The target was a peptidase S24/S26A/S26B/S26C domain-containing protein from Actinomycetes, possibly a single domain of it. The binding site was a largely hydrophobic surface of strands and adjoining loops, and the binder was an 83-residue miniprotein with three helices and a long N-terminal loop.

Target sequence: MRFFAARVSGPSMVPTLRSGDLILARRTTSARPGDVVVARFRSRPDLLVVKRVVRAEAGGWWLVSDNGLTSDDSRAYGVADVVGRVIARYWPSPRSVMRHKGTGVTEP

Starting binder: QENEVQIDQFDFDPANSNDPNPELHRMVREFIQVFNAASSKEQKKLLKKIKKKLRKKLKKGDYKGKVHFVEKVIEIIMKALEQ

Backbone model:
């Protein structure tokens, strides 16, 4: 099983993750709706981002920011490929990063 | 293929030169490199050995603030391996 550590930059995952947070992720290319993931948008392959999975789409994933004031996610960049699933923040304080369980799935 | 090599040396923030805890980030990355290189059978043994060494350092007080966070990373990985 393979893991990686990363540092969060920018406000897009507030309040779940904040700029400067040190996170631990499990390396994987698969995800479920509600997972927090490290990913690459296919339209911006040089950039790694942290976002939340909404759904599978076009052989990849549709991702959104947790911060409702931002839209620097699939709404702007389209489909992404998952690199890892965020498990926890370990600094500034250790905390599990939870999958959001959907309450209503009305559209594909 | 080049993306797989670079992923083990993440730097998410090219615009931010201030790492709030660069020593901790380095320590955790170094541990993860060693852990990822181990076989599945050896990974559980490695976690137990390193956790034991870190607890000894905690008792001495030499790395109290950083050792605590590394120990938590190890506990998180140990839980993930049990699933």
């Amino acid at each position: 099983m393979r893991f990686f550590a990363a540092r969060v930059s920018g406000p897009s995952m507030v309040p779940t993750l904040r700029s400067g947070d040190l996170i631990l992720a499990r390396r994987t290319t698969s995800a479920r709706p509600g997972d927090v993931v490290v990913a690459r948008f296919r339209s911006r392959p040089d950039l790694l981002v942290v976002k939340r999975v909404v759904r599978a789409e076009a052989g990849g994933w549709w991702l959104v920011s947790d911060n409702g004031l931002t839209s620097d996610d699939s709404r702007a960049y389209g489909v992404a490929d998952v690199v890892g699933r965020v498990i926890a923040r370990y600094w500034p304080s250790p905390r599990s990063v939870m999958r959001h369980k959907g309450t209503g799935v009305t559209e594909p | 293929q080049e993306n797989e090599v670079q992923i083990d040396q993440f730097d998410f923030d090219p615009a931010n030169s201030n790492d709030p805890n660069p020593e901790l980030h380095r320590m955790v990355r170094e541990f993860i490199q060693v852990f990822n290189a181990a076989s599945s059978k050896e990974q559980k043994k490695l976690l137990k050995k390193i956790k034991k060494k870190l607890r000894k350092k905690l008792k001495k007080g030499d790395y109290k603030g950083k050792v605590h966070f590394v120990e938590k990373v190890i506990e998180i990985i140990m839980k993930a391996l049990e699933q």

Binder helices 1 and 3 covered target F3, A5, L22, L24, Y90 and W91, while the loop reached target R7, S9 and L48. The starting design served as the first lead. All structures and binding effects described here, however plausible, were computed rather than measured.

## Mutant 1: I7P/Q43L

In silico, I7P/Q43L sharply lowered affinity. Binder I7, in the loop, had only grazed the target, whereas Q43 in helix 2 had hydrogen-bonded to the backbone of target M1, which a leucine side chain cannot do. The mutant could not be placed reliably, and neither substitution could be singled out.

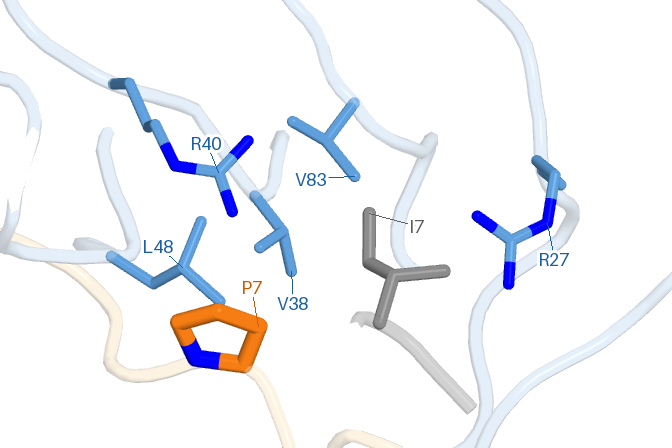
I7P is overlaid on the earlier pose near target R27, V38 and L48, with the old side chain gray, the new one orange and target residues blue. The close-ups each come from a single predicted structure, whose polar contacts are dashed; some don't hold up in repeat predictions, and the text doesn't count them.

## Mutant 2: N36E

The prediction for N36E was a large loss in affinity. Binder N36, in helix 1, had hydrogen-bonded to the backbone of target F3. Glutamate bonded to the backbones of both target R2 and F3, but the binder moved and its Q43 lost the bond to target M1. The longer, charged side chain probably fitted only at the expense of neighboring contacts.

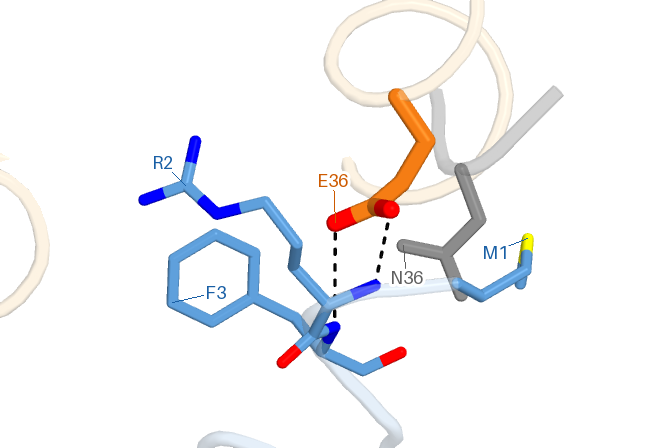
N36E is shown with target M1, R2 and F3.

## Mutant 3: D8N/D19N

D8N/D19N amounted to a predicted downgrade in binding. Both substitutions removed negative charge from the binder loop. Position 8 began to brush target A5, position 19 left target R7, and binder I32 lost target F3 as the complex rearranged. These peripheral changes offered no clear explanation.

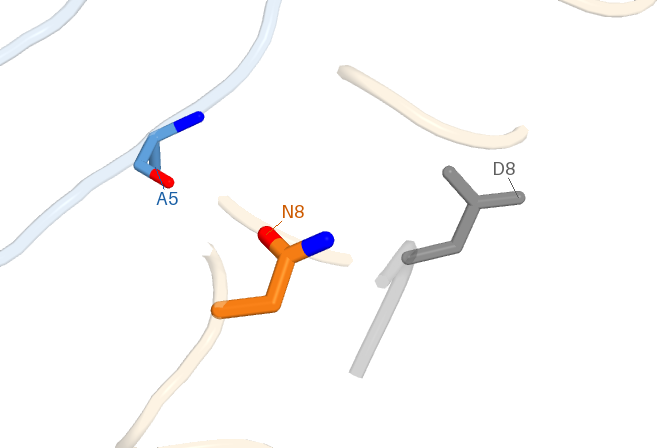
D8N is shown near target A5, with the old binder overlaid on the new pose.

## Mutant 4: F12Y

F12Y was expected to leave the strength of the complex about unchanged. Binder F12 had rested against target R7 and L48. Tyrosine found no lasting partner, but binder E4 and V5 formed backbone hydrogen bonds with target S9 and L48, suggesting that the loop had alternative ways to attach.

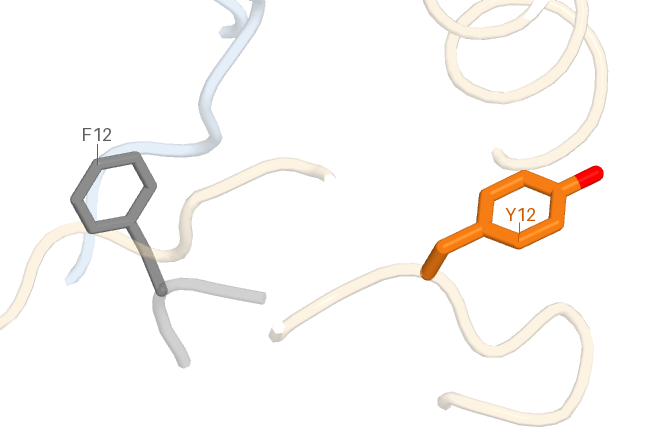
F12Y is shown with the old binder overlaid on the new pose and no target residue close enough to draw.

## Mutant 5: I7E

For I7E, the computed binding verdict was neutral. The binder's isoleucine had skimmed target F4 and R27, and glutamate skimmed target L48 instead. So marginal a position apparently had little hydrophobic burial to lose.

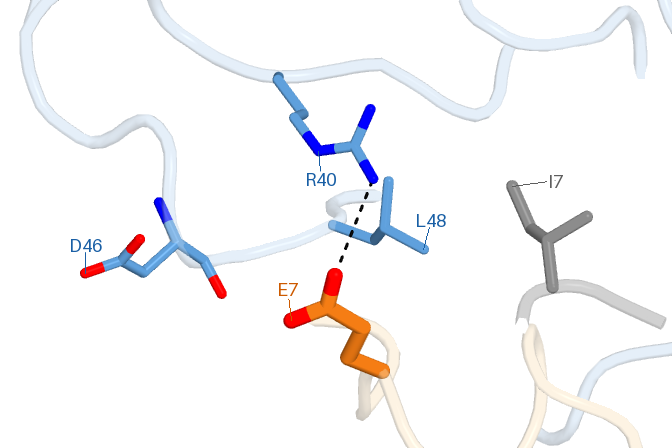
I7E is shown near target R40, D46 and L48, with the old binder overlaid on the new pose.

## Mutant 6: N21F

Modelled binding of N21F was on a par with the current lead. Both side chains, early in binder helix 1, lay against target W91. Aromatic rings often pair well, but here the extra ring brought no evident benefit.

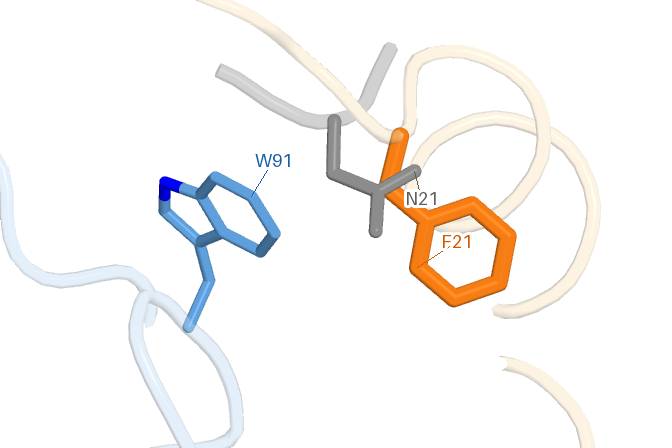
N21F is shown beside target W91, with the old binder overlaid on the new pose.

## Mutant 7: Q43M

In silico, Q43M lowered affinity. Methionine gave up the hydrogen bond from binder helix 2 to the backbone of target M1 and merely grazed target R2. This isolated substitution suggested that the polar amide mattered, consistent with mutant 1.

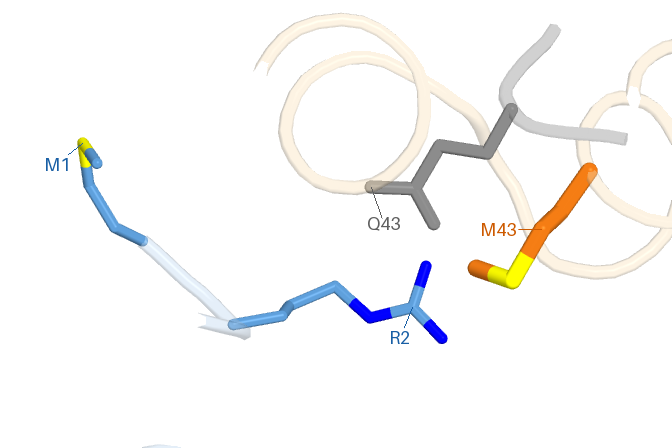
Q43M is shown with target M1 and R2.

## Mutant 8: F12H/D13I/D19Q/I77R

The likely effect of F12H/D13I/D19Q/I77R was a loss in affinity. The binder loop relinquished its contacts from positions 12 and 13 to target L48 and S9. In helix 3, I77 had nestled against target F3 and L24, while arginine engaged neither. A charge plausibly suited this nonpolar patch poorly, although its effect was not isolated.

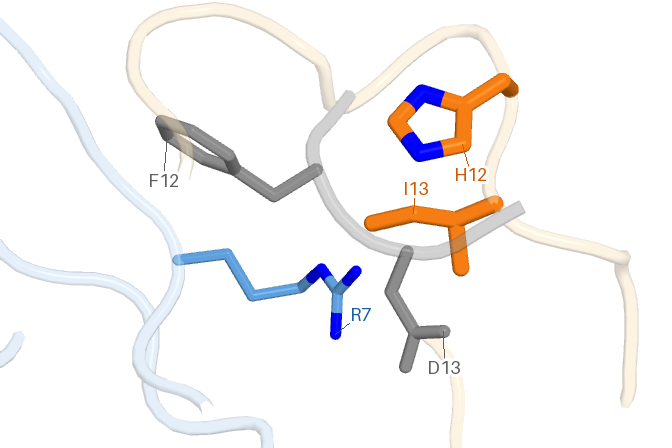
F12H and D13I are shown near target R7, with the old binder overlaid on the new pose.

## Mutant 9: I7L/N36D/Q43L/F69I

I7L/N36D/Q43L/F69I was a severe predicted downgrade, and no dependable complex emerged. It replaced both binder amides that had bonded to the target's N-terminal backbone, along with the helix 3 ring that had met target W91, P92 and P94. Any of these losses could have contributed.

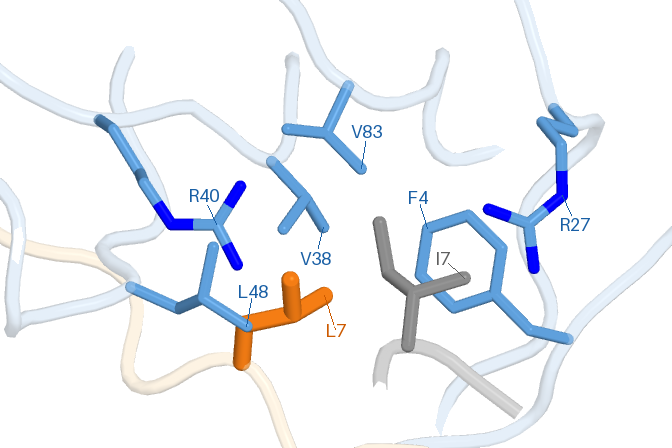
I7L is overlaid on the earlier pose near target F4, R27, V38 and L48.

## Mutant 10: P20E

P20E was expected neither to strengthen nor to weaken the complex appreciably. Binder P20, at the start of helix 1, had contacted target G20 and W91. Glutamate kept only a glancing contact with that tryptophan, so the proline's packing appeared dispensable.

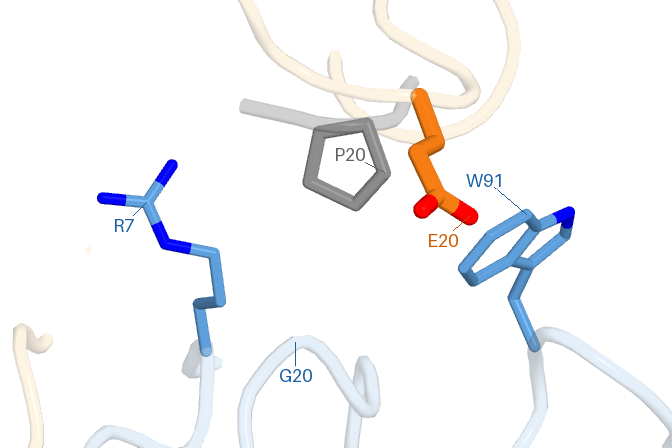
P20E is shown with target R7, G20 and W91.

## Mutant 11: N36Y

For N36Y, the computed verdict was strongly unfavorable, with no trustworthy binding geometry. A bulky ring replaced the binder amide that had bonded to the backbone of target F3. Together with N36E, this implied that the position needed a compact polar side chain.

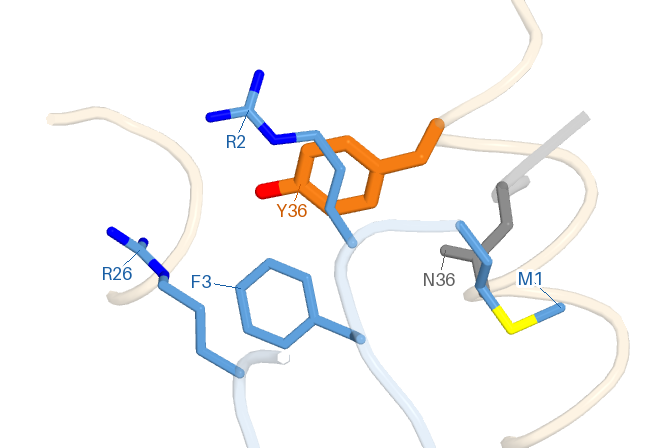
N36Y is shown with target M1, R2, F3 and R26.

## Mutant 12: D11P/N18L/L24K/L81I

Modelled binding of D11P/N18L/L24K/L81I roughly matched the current lead. In the binder loop, P11 settled against target A5 and A6 and made a backbone hydrogen bond to target R7, while L18 brushed target W91. Binder I81 added contact with target F3, but binder K24 abandoned target Y90 and W91. Gains and losses may have cancelled.

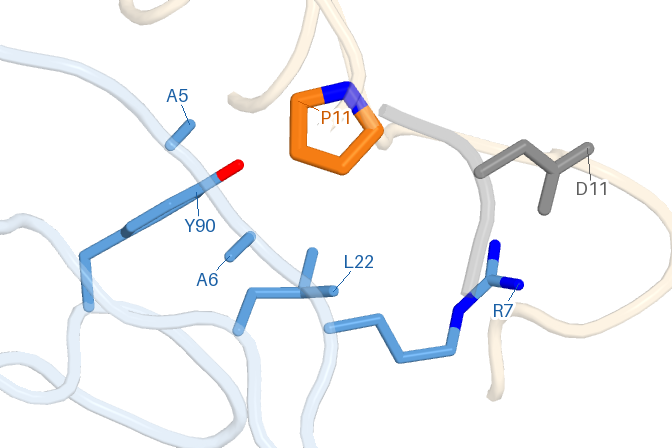
D11P is shown near target A5, A6 and R7, with the old binder overlaid on the new pose.

## Mutant 13: N16L

In silico, N16L reduced affinity. Binder N16, in the loop, had no persistent partner, and leucine only skimmed target R7. As the binder repositioned, its L24 lost target Y90 and its I32 lost target F3, so the cost was probably indirect.

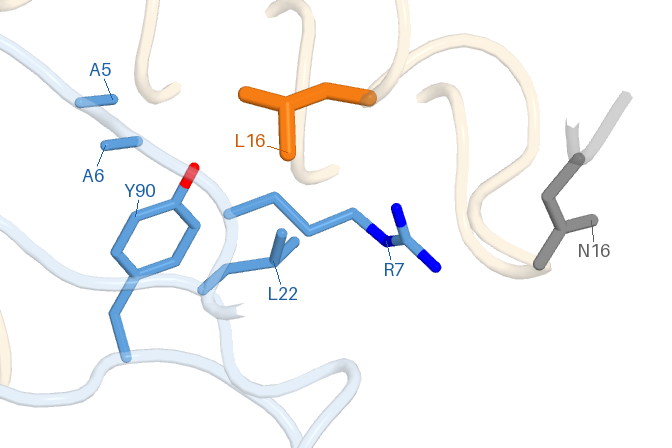
N16L is shown near target A6, R7 and Y90, with the old binder overlaid on the new pose.

## Mutant 14: N16E/V73Y

The forecast for N16E/V73Y was a steep loss in affinity. Binder position 16 remained unengaged. In helix 3, tyrosine contacted target Y90 as valine had, but binder L24 lost target Y90 and W91. The larger ring may have crowded the interface, though the glutamate could not be ruled out.

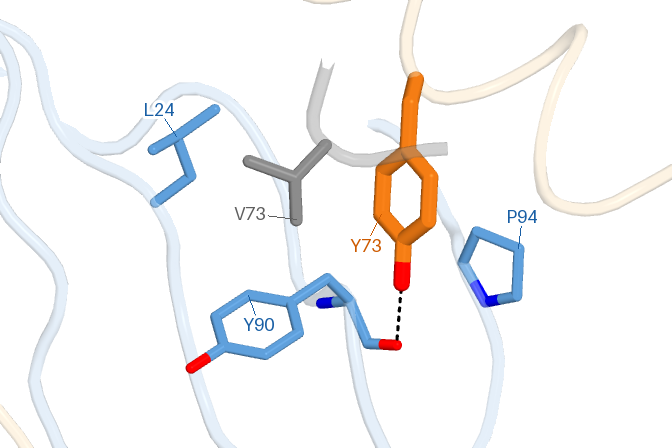
V73Y is shown with target L24, Y90 and P94.

## Mutant 15: F35H/F69Y/K72S/I76A

F35H/F69Y/K72S/I76A was a major predicted downgrade, and the binder could not be positioned with confidence. Binder F35 had covered target F3, binder F69 and K72 had met target P94, and binder I76 had contacted target L24, I87 and A88. Making all these side chains smaller or more polar probably eroded the hydrophobic interface.

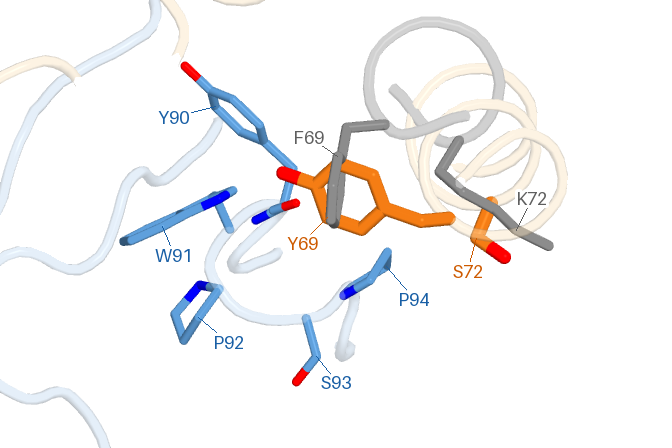
F69Y and K72S are overlaid on the earlier pose near target Y90, W91, P92 and P94.

## Mutant 16: F10V

F10V was expected to strengthen the complex, and it became the current lead. Binder F10 had contacted target L48. Valine also reached target A6, V38 and V50 and formed a backbone hydrogen bond with target L48, while binder I7 and D8 found new contacts nearby. Small, β-branched and inclined to an extended backbone, valine probably let the loop lie closer to the target's strands.

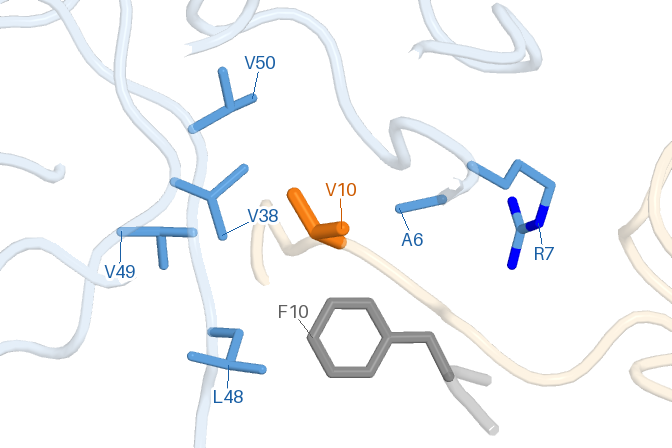
F10V is shown near target A6, V38, L48 and V50, with the old binder overlaid on the new pose.

## Mutant 17: F12N/A80E

For F12N/A80E, the computed verdict was favorable, and both substitutions joined F10V in the current lead. Binder position 12 surrendered its packing against target F4, A6 and L48. In helix 3, glutamate retained alanine's contact with target F3 and formed salt bridges to target R26 and R85. Charge pairing was a plausible source of the gain, although neither substitution was tested alone.

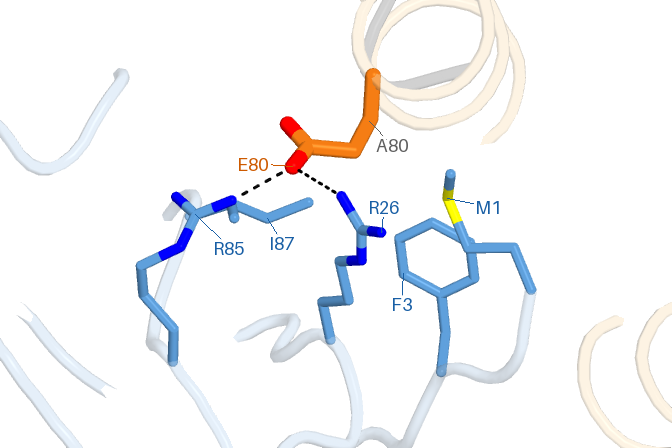
A80E is shown with target F3, R26 and R85.

## Mutant 18: N18W/F35W/F69Y/K72R

Modelled binding of N18W/F35W/F69Y/K72R fell far below the current lead. Binder W35 and Y69 added hydrogen bonds to the backbones of target M1 and P92, and binder R72 stayed against target P94. However, binder W18 found no partner, and binder D19 and P20 left target R7. The added bulk may have displaced the binder, outweighing the new bonds.

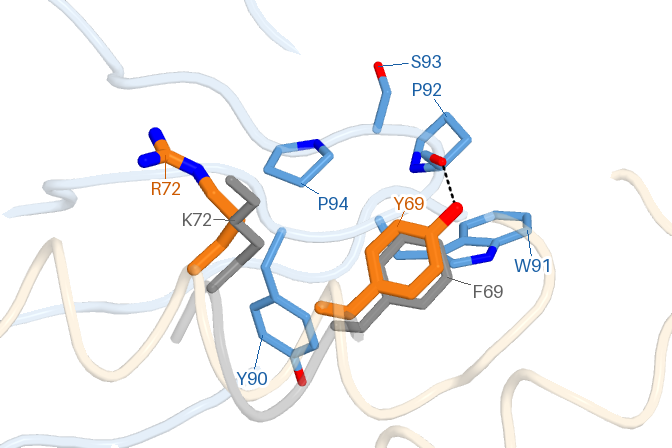
F69Y and K72R are shown with target W91, P92 and P94.

## Mutant 19: I7G/Q9D/N21A/E80I

In silico, I7G/Q9D/N21A/E80I raised affinity, and it became the current lead. Binder positions 7 and 9 let go of the target, losing contacts that included target L47, while binder A21 still met target W91. Binder I80 exchanged the salt bridges for nonpolar contact with target M1, F3 and I87, and binder H25 regained its hydrogen bond to target Y90. Better helix packing may have outweighed the losses in the loop, but no single substitution could be credited.

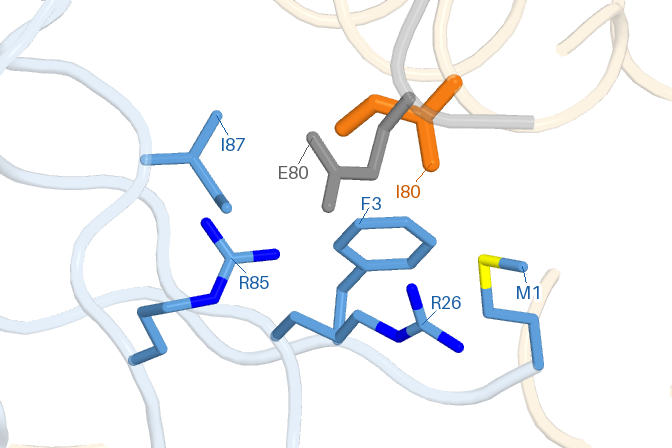
E80I is shown with target M1, F3, R26, R85 and I87.

## What the predictions favored

The best design was mutant 19, which differed from the start by I7G/Q9D/F10V/F12N/N21A/A80I. It was predicted to bind far better, with a confidently modelled interface.

Final binder: QENEVQGDDVDNDPANSNDPAPELHRMVREFIQVFNAASSKEQKKLLKKIKKKLRKKLKKGDYKGKVHFVEKVIEIIMKILEQ

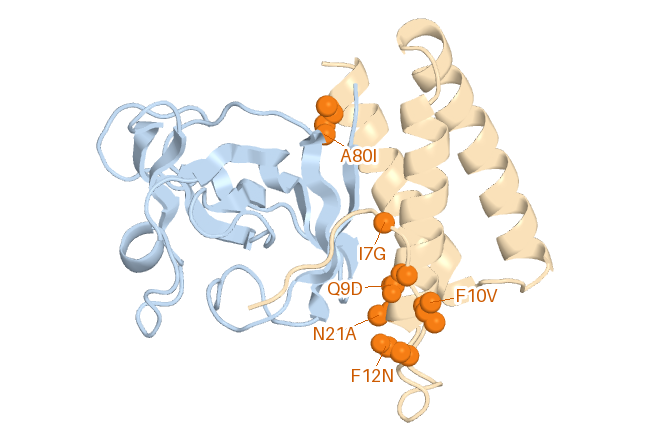
The final complex is shown with the target pale blue, the binder pale orange and side chains that differ from the start as orange spheres.

The predictions favored a hydrophobic face on binder helices 1 and 3. Binder I32, F35, I77 and I80 surrounded target F3, while binder L24, V28, F69, V73 and I76 covered target L24, Y90 and W91 between them. Binder position 80 accepted either glutamate, reaching the target's arginines, or isoleucine, extending the nonpolar patch. Polar anchors complemented this face: binder H25 bonded to target Y90, and the neutral amides of binder N36 and Q43 bonded to the target's N-terminal backbone.

The binder loop was more adaptable. Valine was favored over phenylalanine at position 10, although in the final model the loop held on through Q1, N3 and V5 instead. Positions 7, 12, 20 and 21 tolerated varied side chains.

The predictions argued most directly against replacing binder N36 or Q43, or placing leucine at position 16. Combined substitutions also cautioned against a charge at position 77, extra bulk at 73, and reshaping 35, 69 and 72 together. Added hydrogen bonds did not ensure better predicted binding when established contacts were lost.